Scientist: The target is an HTH arsR-type domain-containing protein from bacteria, and the binder is an antibody Fv.
Target sequence: MPDAEGHPAVDEIELVSVLAALADPLRLEVVQKLLIEAEGAERHCTSFGLPVSKSTRSHHFKVLREAGLIKQVDRGNSRMAQLRRSDIDARFPGLLDAVATAPA
Starting heavy and light chains: VH: EVQLVESGGGLVQPGGSLRLSCAASGFTFSNYLIHWVRQAPGKGLEWVASIFPGLGFTYYADSVKGRFTISADTSKNTAYLQMNSLRAEDTAVYYCARALVYKNRFLGGMGYWGQGTLVTVSS VL: DIQMTQSPSSLSASVGDRVTITCRASQSISNSLAWYQQKPGKAPKLLIYSASTLQSGVPSRFSGSRSGTDFTLTISSLQPEDFATYYCQQNLILTLTFGQGTKVEIK

Co-folded model of the target and the binder:
């Protein structure tokens, strides 16, 4: 059962959901930018510069969160995104390594 | 062996422009973060900008945002720092550095450094 | 942005002394911290990454440790070639930041 915010537990993370989440160029870019930084890095959802409305940005982060790629963390009036790197590496070894170096 | 060679430093007036180059060899250029780090005379190290050439992602320190542009030409294995609207406080030795990489992830510090190139901004 | 506060700004020591330099992060950076050595007129040299891992070719008298947001570089027995300026640097996020530096001088 995912938590109340829609974060699946590690053993609930499904490959097809992860691949579907990454099949959008904007969501792929978010994940690639998070992969460049160290594990544990947190970024405000607006910091990725996505050229979309607030509602569309919220949707993209919901898809990433519900697939298990990111954890969203409340910091007062802002939502931070953190890549669930160790969780994805545990479930699908090598997947994020391929994503991190893939040419655009 | 990994090599980074900076060039393009010199004397420039305030408000002027200068372009630095970092010629890289001995590694797959597109797969590593390349950094510019500067050091004003008698002062500490300051990170300026970074690029991941394979994906084109760029990052800037607040002190240079809007004035400096980092870029890369993967066909020439060269990173560039275009510096516009230069100020006296931009006077520094500018180093090019490459990330120490673990499994194509940024895990370590700047493992490889060039020799630096001096930029002097003075009337 | 993550601020790195390094202390002391300078210290005087003799060959053979144990030297300790500290660096505090303004927020948690996990183990994403590097230490550099720089000699006058030279580029910095990476000593330690991931808070405590020695870079290849770095003598074992250098060590790094972490307690929460406090990081320590230790030189167990200072050698003549260790007189230099030392910098810490966070590399958790790409607004990379260095500490102010610690100059280690001959007493």
């Amino acid at each position: 059962m995912p938590d109340a915010e829609g974060h699946p537990a590690v053993d609930e993370i499904e490959l097809v959901s992860v691949l579907a989440a990454l099949a959008d160029p904007l969501r792929l870019e978010v994940v690639q930018k998070l992969l460049i930084e160290a594990e544990g890095a947190e970024r405000h959802c607006t910091s990725f510069g996505l050229p979309v409305s607030k509602s569309t940005r919220s949707h993209h982060f919901k898809v990433l969160r519900e697939a298990g790629l990111i954890k969203q963390v409340d910091r007062g009036n802002s939502r931070m995104a953190q890549l669930r790197r160790s969780d994805i590496d545990a479930r699908f070894p090598g997947l994020l390594d391929a994503v991190a170096t893939a040419p655009a | 062996e990994v090599q980074l060679v900076e060039s393009g430093g010199g004397l420039v007036q305030p408000g002027g422009s200068l372009r630095l180059s970092c010629a890289a060899s001995g590694f797959t250029f597109s797969n590593y973060l390349i950094h510019w780090v500067r050091q004003a005379p008698g002062k500490g190290l300051e990170w300026v900008a970074s690029i991941f050439p394979g994906l084109g992602f760029t990052y800037y320190a607040d002190s240079v945002k809007g004035r400096f542009t980092i870029s890369a030409d993967t066909s020439k294995n060269t990173a560039y720092l275009q510096m516009n609207s230069l100020r006296a406080e931009d006077t520094a030795v500018y180093y090019c550095a490459r990330a120490l990489v673990y499994k194509n992830r940024f895990l370590g510090g700047m493992g490889y450094w060039g020799q630096g190139t001096l930029v002097t901004v003075s009337s | 942005d993550i601020q790195m506060t390094q202390s002391p700004s300078s210290l005087s020591a003799s060959v053979g002394d144990r030297v300790t330099i500290t660096c505090r992060a303004s927020q948690s950076i996990s183990n994403s911290l590097a230490w550099y050595q720089q000699k006058p007129g030279k580029a910095p040299k990476l000593l330690i990454y991931s808070a405590s891992t020695l870079q290849s070719g770095v003598p074992s008298r250098f060590s790094g440790s972490r307690s929460g947001t406090d990081f320590t570089l230790t030189i167990s027995s200072l050698q003549p070639e260790d007189f230099a300026t030392y910098y810490c640097q966070q590399n958790l996020i790409l607004t990379l930041t260095f500490g102010q530096g610690t100059k280690v001088e001959i007493k």
Where on the target does this antibody sit?

Colleague: On helix residues including Glu29, Gln32, Lys33, Leu35, Ile36, Arg85 and Asp97, and on loops at Glu37–Ala41 and Ala102–Pro103. Heavy-chain Leu33, Phe52 and Phe106 pack on target Ile36, Leu55 packs on Gln32, and Phe57 covers Glu29, Gln32 and Lys33. Light-chain Leu92, Ile93 and Leu94 meet the Glu37–Ala41 loop. Numbering runs sequentially along each chain. Nothing here has been tested at the bench: the structures and the binding outcomes are all a model's predictions.

Scientist: The first step pairs heavy-chain Leu33→Thr with light-chain Ile93→Leu. Leu33 packs on target Ile36, and Ile93 on target Glu37 and Ala41. Is this variant predicted to be the better binder?

Colleague: No, predicted far worse, so the parent sequence stays. The model finds no placement it trusts, so new contacts can't be read. Thr is smaller and more polar than Leu, which may suit Ile36 poorly, but the two substitutions can't be separated.

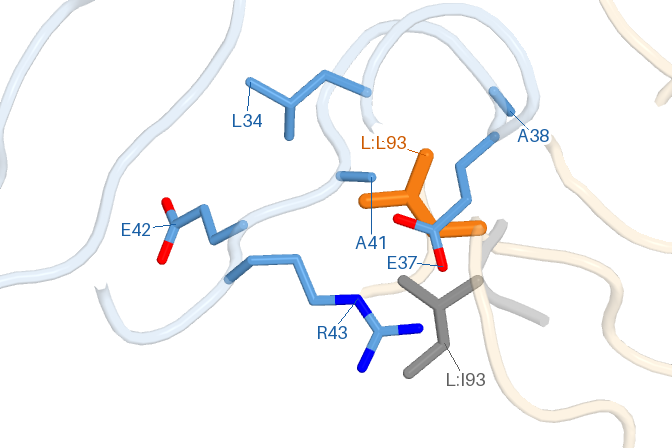
Light-chain Ile93→Leu, laid onto the earlier pose near target Glu37 and Ala41, with the old side chain gray, the new one orange and the target blue. In every panel, a dashed line is a polar contact in that particular model; the text goes by what most predictions agree on, which may be fewer bonds.

Scientist: Now light-chain Leu92→Gly. Leu92 packs on target Ala38 and Ala41, and its backbone hydrogen-bonds with the backbone of Ala38. Is the variant a weaker or stronger partner for the target?

Colleague: Much weaker, by the prediction, and the parent sequence is kept. Again no reliable placement emerges. Gly has no side chain, so the likely cost is the packing against those two alanines.

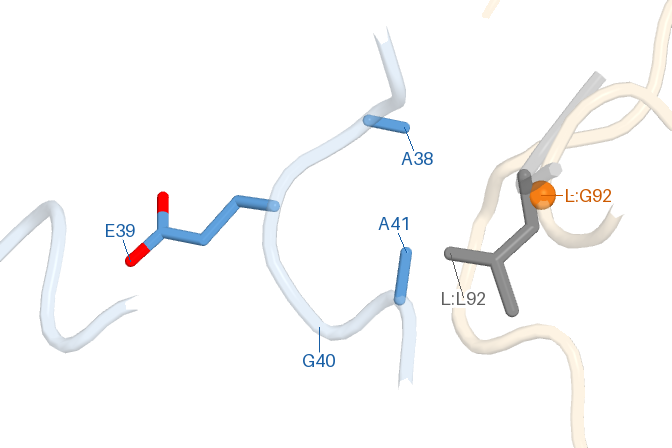
Light-chain Leu92→Gly, laid onto the earlier pose beside target Ala38 and Ala41.

Scientist: Heavy-chain Phe52→Trp enlarges an aromatic ring that packs on target Ile36. Does the variant gain or lose affinity relative to the parent sequence?

Colleague: It is predicted to lose a great deal, and Phe52 stays. The model can't place the variant dependably. Trp is bulkier than Phe, and there may not be room for it beside Ile36.

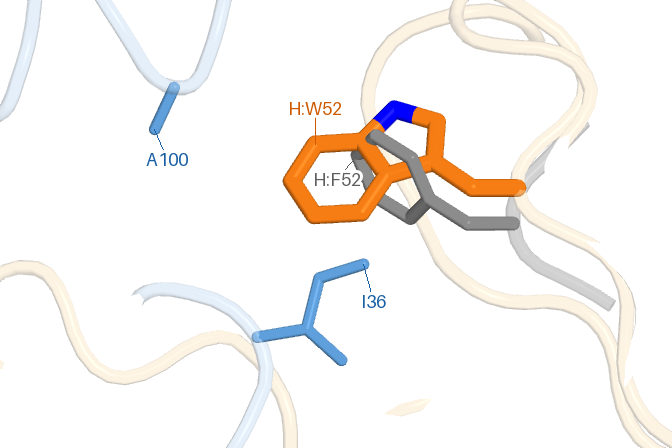
Heavy-chain Phe52→Trp near target Ile36 and Ala100.

Scientist: Light-chain Leu94→Ile is a subtle one. Leu94 offers only a backbone hydrogen bond to target Glu37. Is the variant predicted to be the better binder?

Colleague: Yes, predicted better, and it becomes the new parent sequence. Ile94 keeps the backbone hydrogen bond and also packs on Glu37, while heavy-chain Phe106 adds a contact with target Leu35. The two side chains are equally greasy and similar in size, so the branched shape of Ile probably matters.

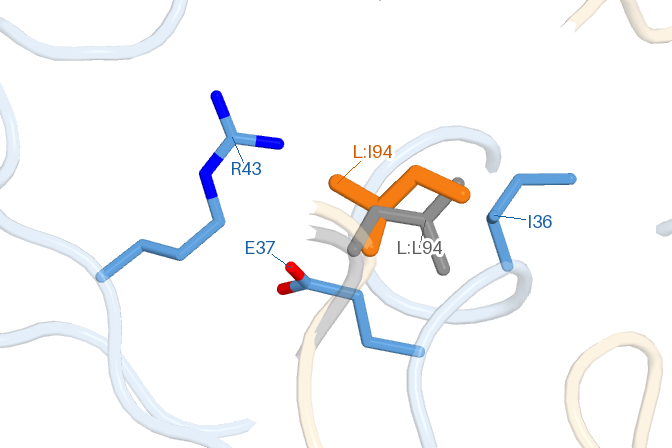
Light-chain Leu94→Ile near target Ile36 and Glu37.

Scientist: The next step joins heavy-chain Phe57→Tyr to light-chain Ile94→Trp. Phe57 packs on target Glu29, Gln32 and Lys33; Ile94 packs on Glu37 and holds its backbone hydrogen bond there. Weaker or stronger?

Colleague: Much weaker, it appears from the model, so neither substitution is carried forward. No trustworthy placement is left to compare. Tyr adds a polar hydroxyl and Trp a lot of bulk; either could be at fault, and this pair doesn't say which.

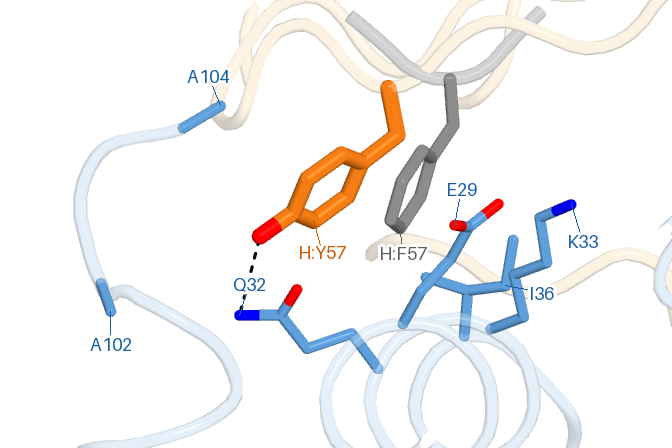
Heavy-chain Phe57→Tyr near target Glu29, Gln32 and Lys33.

Scientist: Heavy-chain Leu107→Ala trims a side chain that packs on target Glu37. Does it gain or lose affinity?

Colleague: A large loss is predicted, and Leu107 stays. Ala107 only grazes target Ala38. Tyr59 picks up Ile36, but Asn104 loses its hydrogen bond to Asp97, and Phe106 loses Leu35 and Ala100. The smaller side chain probably leaves this heavy-chain loop less well supported.

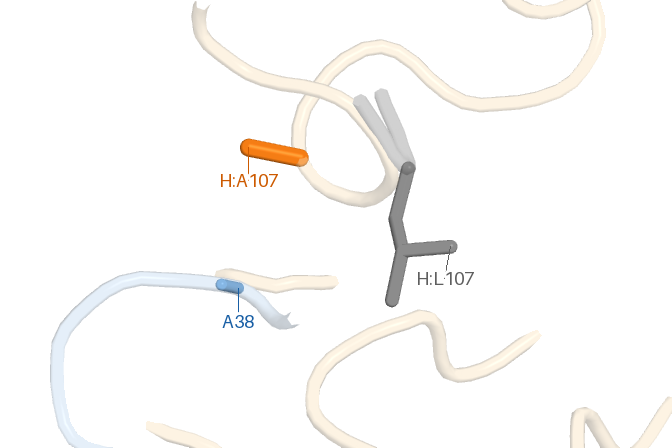
Heavy-chain Leu107→Ala near target Ala38, with the old binder laid onto the new pose.

Scientist: Light-chain Ile93→Phe puts an aromatic ring where Ile93 packs on target Glu37. Is this predicted to be the better binder?

Colleague: No, predicted worse, though not drastically; the parent sequence is unchanged. Phe93 packs on Ala41 and Arg43 instead of Glu37. Heavy-chain Arg105 gains packing on Arg85 and a salt bridge with Asp89, while Phe106 loses Leu35. The larger ring probably fits less well at Glu37, and the new salt bridge doesn't make up for it.

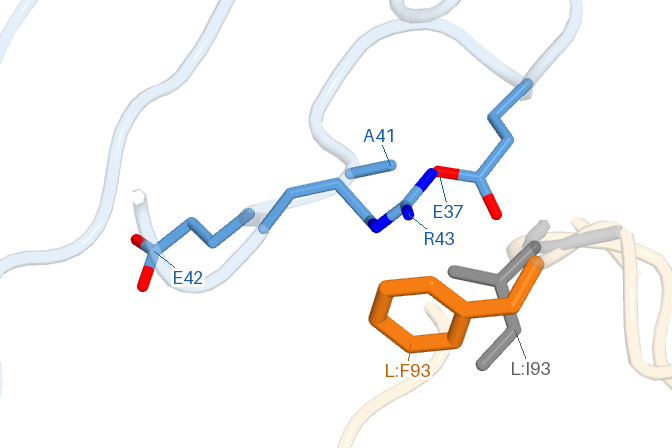
Light-chain Ile93→Phe near target Glu37, Ala41 and Arg43.

Scientist: Two heavy-chain substitutions come together here: Asn31→Asp and Gly54→Val. Asn31 just brushes target Thr101, and Gly54 has no steady contact. Is the variant a weaker or stronger partner?

Colleague: Stronger, in the model's estimate, and both substitutions enter the parent sequence. Val54 packs on target Thr101 and Pro103. Asp31 has no steady contact, and Asn104 loses its hydrogen bond to Asp97. The new greasy surface at 54 is the likelier source of the gain, but the pair was never split.

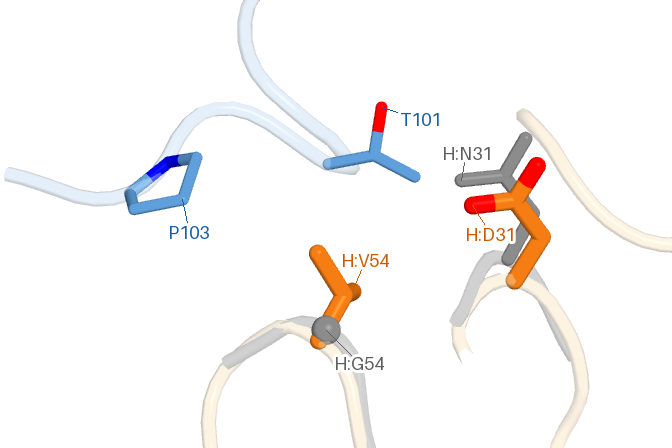
Heavy-chain Gly54→Val and Asn31→Asp near target Thr101 and Pro103.

Scientist: With those in place, heavy-chain Leu55→Ser replaces a side chain that packs on target Gln32. Does affinity go up or down?

Colleague: Sharply down, by prediction, so Leu55 is retained. The variant has no dependable placement. Ser is small and polar, and it probably can't supply the packing that Leu gives against Gln32.

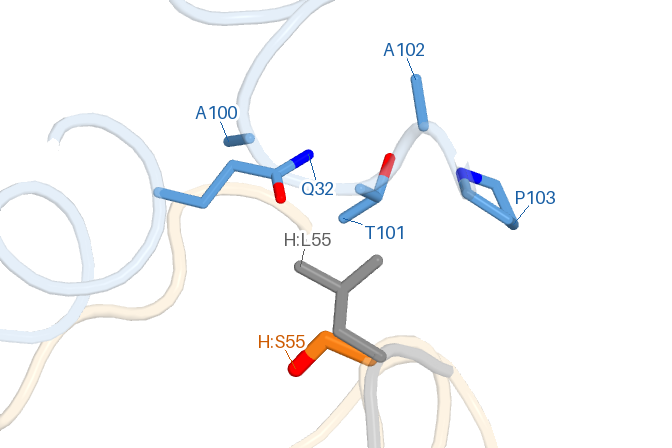
Heavy-chain Leu55→Ser, laid onto the earlier pose near target Gln32, Thr101 and Pro103.

Scientist: Heavy-chain Phe52→Tyr and Phe57→Trp swap one aromatic for another at two positions. Phe52 packs on target Ile36; Phe57 packs on Glu29, Gln32, Lys33 and Ile36. Is the double variant predicted to be the better binder?

Colleague: No, predicted far worse, and both Phe residues stay. Yet Tyr52 still packs on Ile36 and its side chain hydrogen-bonds to the backbone of Ala100. Trp57 keeps all its partners except Glu29, and light-chain Leu92 gains Gly40. These contacts don't explain so large a drop.

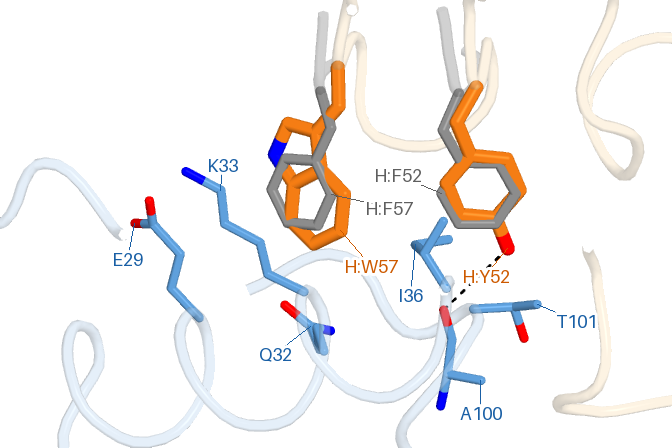
Heavy-chain Phe57→Trp and Phe52→Tyr near target Gln32, Lys33, Ile36 and Ala100.

Scientist: Heavy-chain Leu33→Lys brings a charge to a position that now lightly touches target Ile36. Weaker or stronger?

Colleague: Much weaker, it appears from the prediction, and Leu33 stays. No credible placement results. A positive charge facing greasy Ile36 is a plausible reason, and here the substitution stands alone.

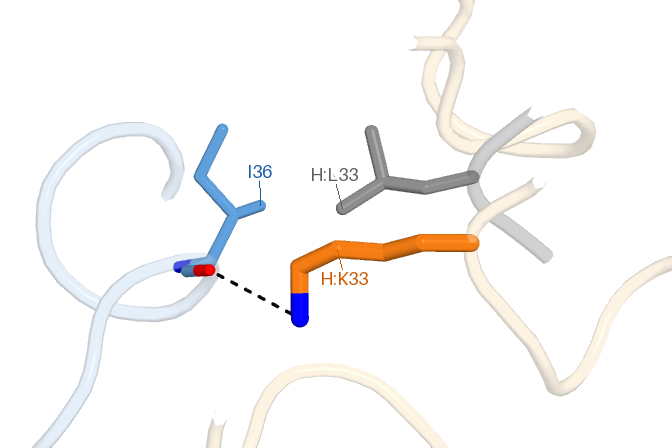
Heavy-chain Leu33→Lys near target Ile36.

Scientist: Heavy-chain Val101→Leu comes with light-chain Asn91→Glu. Val101 has no steady target contact, and Asn91 only skims target Ala38. Does the pair gain or lose affinity?

Colleague: Neither, by prediction: it comes out about level, so the parent sequence is left as it was. Leu101 still has no steady contact, Glu91 still skims Ala38, and light-chain Leu92 packs on Ala38. Both positions are probably too peripheral to matter much, though opposing small effects could cancel.

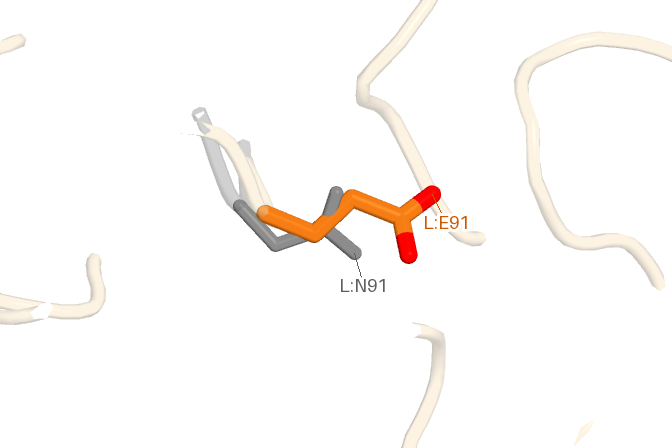
Light-chain Asn91→Glu, with no target residue close enough to be drawn.

Scientist: Heavy-chain Phe52→Tyr returns, now with Leu107→Asn. Phe52 packs on target Ile36, while Leu107 has no steady contact in the current pose. Is this predicted to be the better binder?

Colleague: No, predicted far worse, and neither is adopted. Tyr52 again packs on Ile36 and hydrogen-bonds to the backbone of Ala100, Asn107 grazes Ala38, and the backbone of Arg105 gains a hydrogen bond to Arg85. But Phe106 loses Ile36, which may be part of the cost. Blame can't be divided between the two.

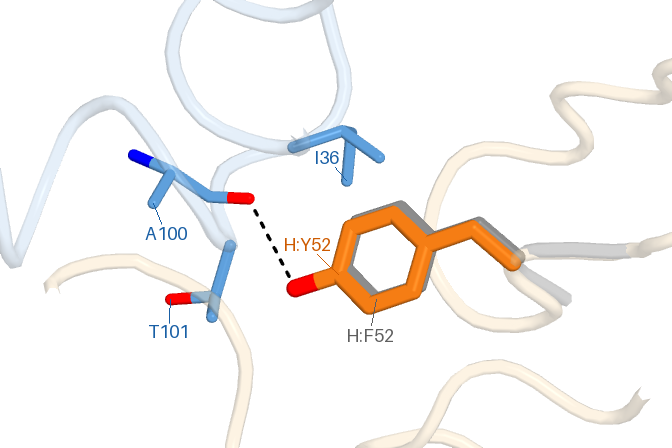
Heavy-chain Phe52→Tyr near target Ile36 and Ala100.

Scientist: Light-chain Ile93→His places a polar ring where Ile93 packs on target Glu37. Is the variant a weaker or stronger partner?

Colleague: Much weaker, in the model's view, so Ile93 stays. His93 does hydrogen-bond to Glu37 and pack on Ala41. The polar ring probably gives up more in greasy packing than that hydrogen bond returns.

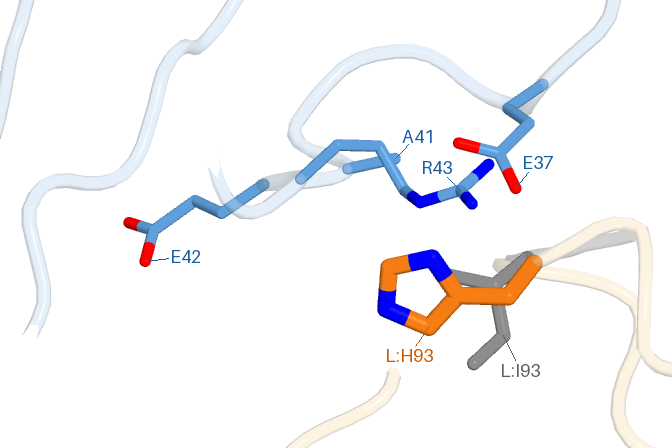
Light-chain Ile93→His near target Glu37 and Ala41.

Scientist: Heavy-chain Tyr59→Phe removes just a hydroxyl. Tyr59 lightly touches target Lys33 and Ile36. Gain or loss of affinity?

Colleague: A large predicted loss, and Tyr59 is kept. Phe59 actually packs on Ile36, so the contacts don't account for the result. The missing hydroxyl is the only chemical difference, but its role isn't visible.

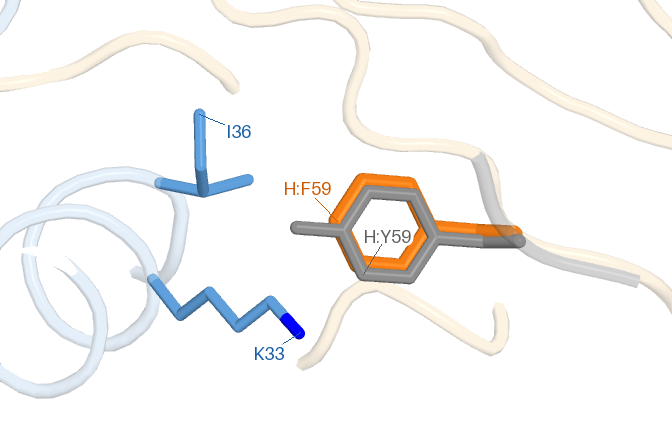
Heavy-chain Tyr59→Phe near target Lys33 and Ile36.

Scientist: Heavy-chain Leu55→Gln is combined with Asn104→Asp. Leu55 packs on target Gln32, and Asn104 packs on target Asp97. Is the variant predicted to be the better binder?

Colleague: No, predicted far worse, and the parent sequence holds. Gln55 still packs on Gln32, and its side chain hydrogen-bonds to the backbones of Ala100 and Ala102. Asp104 merely grazes Arg85. Elsewhere, Val54 loses Thr101, Phe106 loses Ile36 and light-chain Ile94 loses its packing on Glu37, despite new backbone hydrogen bonds from Val54 to Ala104 and from Ile94 to Arg43. Placing a negative charge near Asp97 probably hurts, but Gln55 may contribute too.

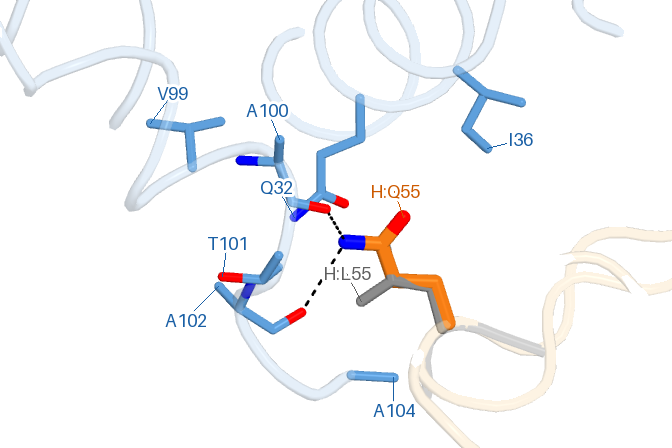
Heavy-chain Leu55→Gln near target Gln32, Ala100 and Ala102.

Scientist: Heavy-chain Val54→Tyr goes with light-chain Ile94→Met. Val54 packs on target Thr101 and Pro103; Ile94 packs on Ile36 and Glu37 and keeps its backbone hydrogen bond to Glu37. Weaker or stronger?

Colleague: Much weaker, it appears from the model, so Val54 and Ile94 remain. No placement is reliable enough to interpret. Tyr is far larger than Val, and Met is more flexible than Ile; either could be responsible.

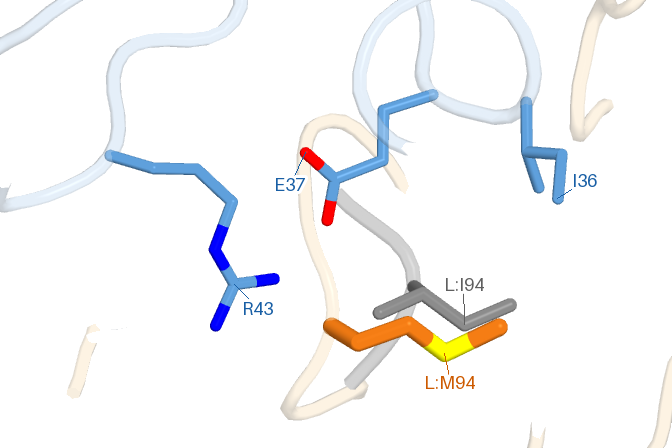
Light-chain Ile94→Met near target Ile36 and Glu37.

Scientist: Light-chain Leu92→Phe is paired with Leu96→Tyr. Leu92 packs on target Ala41 and shares a backbone hydrogen bond with Ala38; Leu96 has no steady contact. Does the pair gain or lose affinity?

Colleague: It is predicted to lose affinity, by a moderate margin, and the parent sequence stands. Phe92 keeps the hydrogen bond and packs more widely, on Ala38, Gly40 and Ala41, while Tyr96 still touches nothing steadily. Ile94 loses its packing on Glu37, so the bulkier pair may disturb its neighbor.

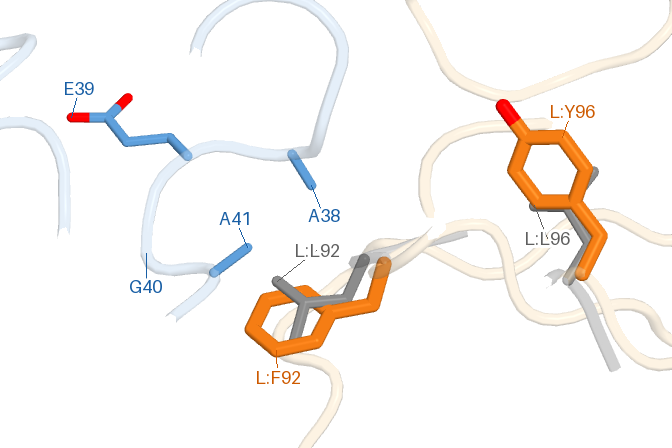
Light-chain Leu92→Phe and Leu96→Tyr near target Ala38, Gly40 and Ala41.

Scientist: Which sequence is the overall best, then?

Colleague: The one carrying light-chain Leu94→Ile with heavy-chain Asn31→Asp and Gly54→Val, predicted far better than the start.
Final heavy and light chains: VH: EVQLVESGGGLVQPGGSLRLSCAASGFTFSDYLIHWVRQAPGKGLEWVASIFPVLGFTYYADSVKGRFTISADTSKNTAYLQMNSLRAEDTAVYYCARALVYKNRFLGGMGYWGQGTLVTVSS VL: DIQMTQSPSSLSASVGDRVTITCRASQSISNSLAWYQQKPGKAPKLLIYSASTLQSGVPSRFSGSRSGTDFTLTISSLQPEDFATYYCQQNLIITLTFGQGTKVEIK

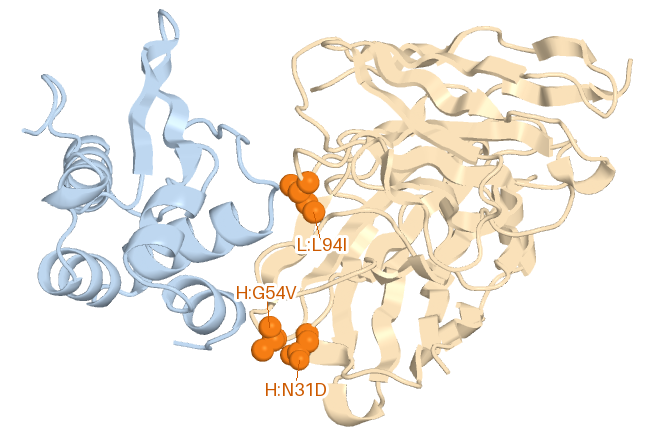
The whole final complex, target pale blue and binder pale orange, with the side chains that differ from the start as orange spheres.

Scientist: What does this target want from a binder?

Colleague: The predictions favor a greasy, closely fitted surface around target Ile36. On the heavy chain, keep Leu33 and avoid Lys there; Thr also failed, but in a pair. Keep Phe52: Trp fails alone, and Tyr fails in two different pairs. Phe57 is best left as Phe, though Tyr and Trp were tried only in company. Leu55 should stay greasy against Gln32, since Ser fails alone and Gln fails in a pair. Val54 appears to suit Thr101 and Pro103, with the doubt that it arrived with Asp31. Keep Tyr59 and Leu107 too, even though their direct contacts are slight or variable.

On the light chain, Leu92 needs a side chain of moderate size: Gly is far worse, and Phe, in a pair, is worse. Ile93 outdoes Phe and His, each tested alone. Ile94 is the clearest gain, improving on Leu by itself, while Trp and Met fail in pairs.

Avoid oversized rings, polar replacements in the greasy patch and, more tentatively, negative charge near Asp97. And don't simply count new hydrogen bonds: several variants gain one and are still predicted to bind worse.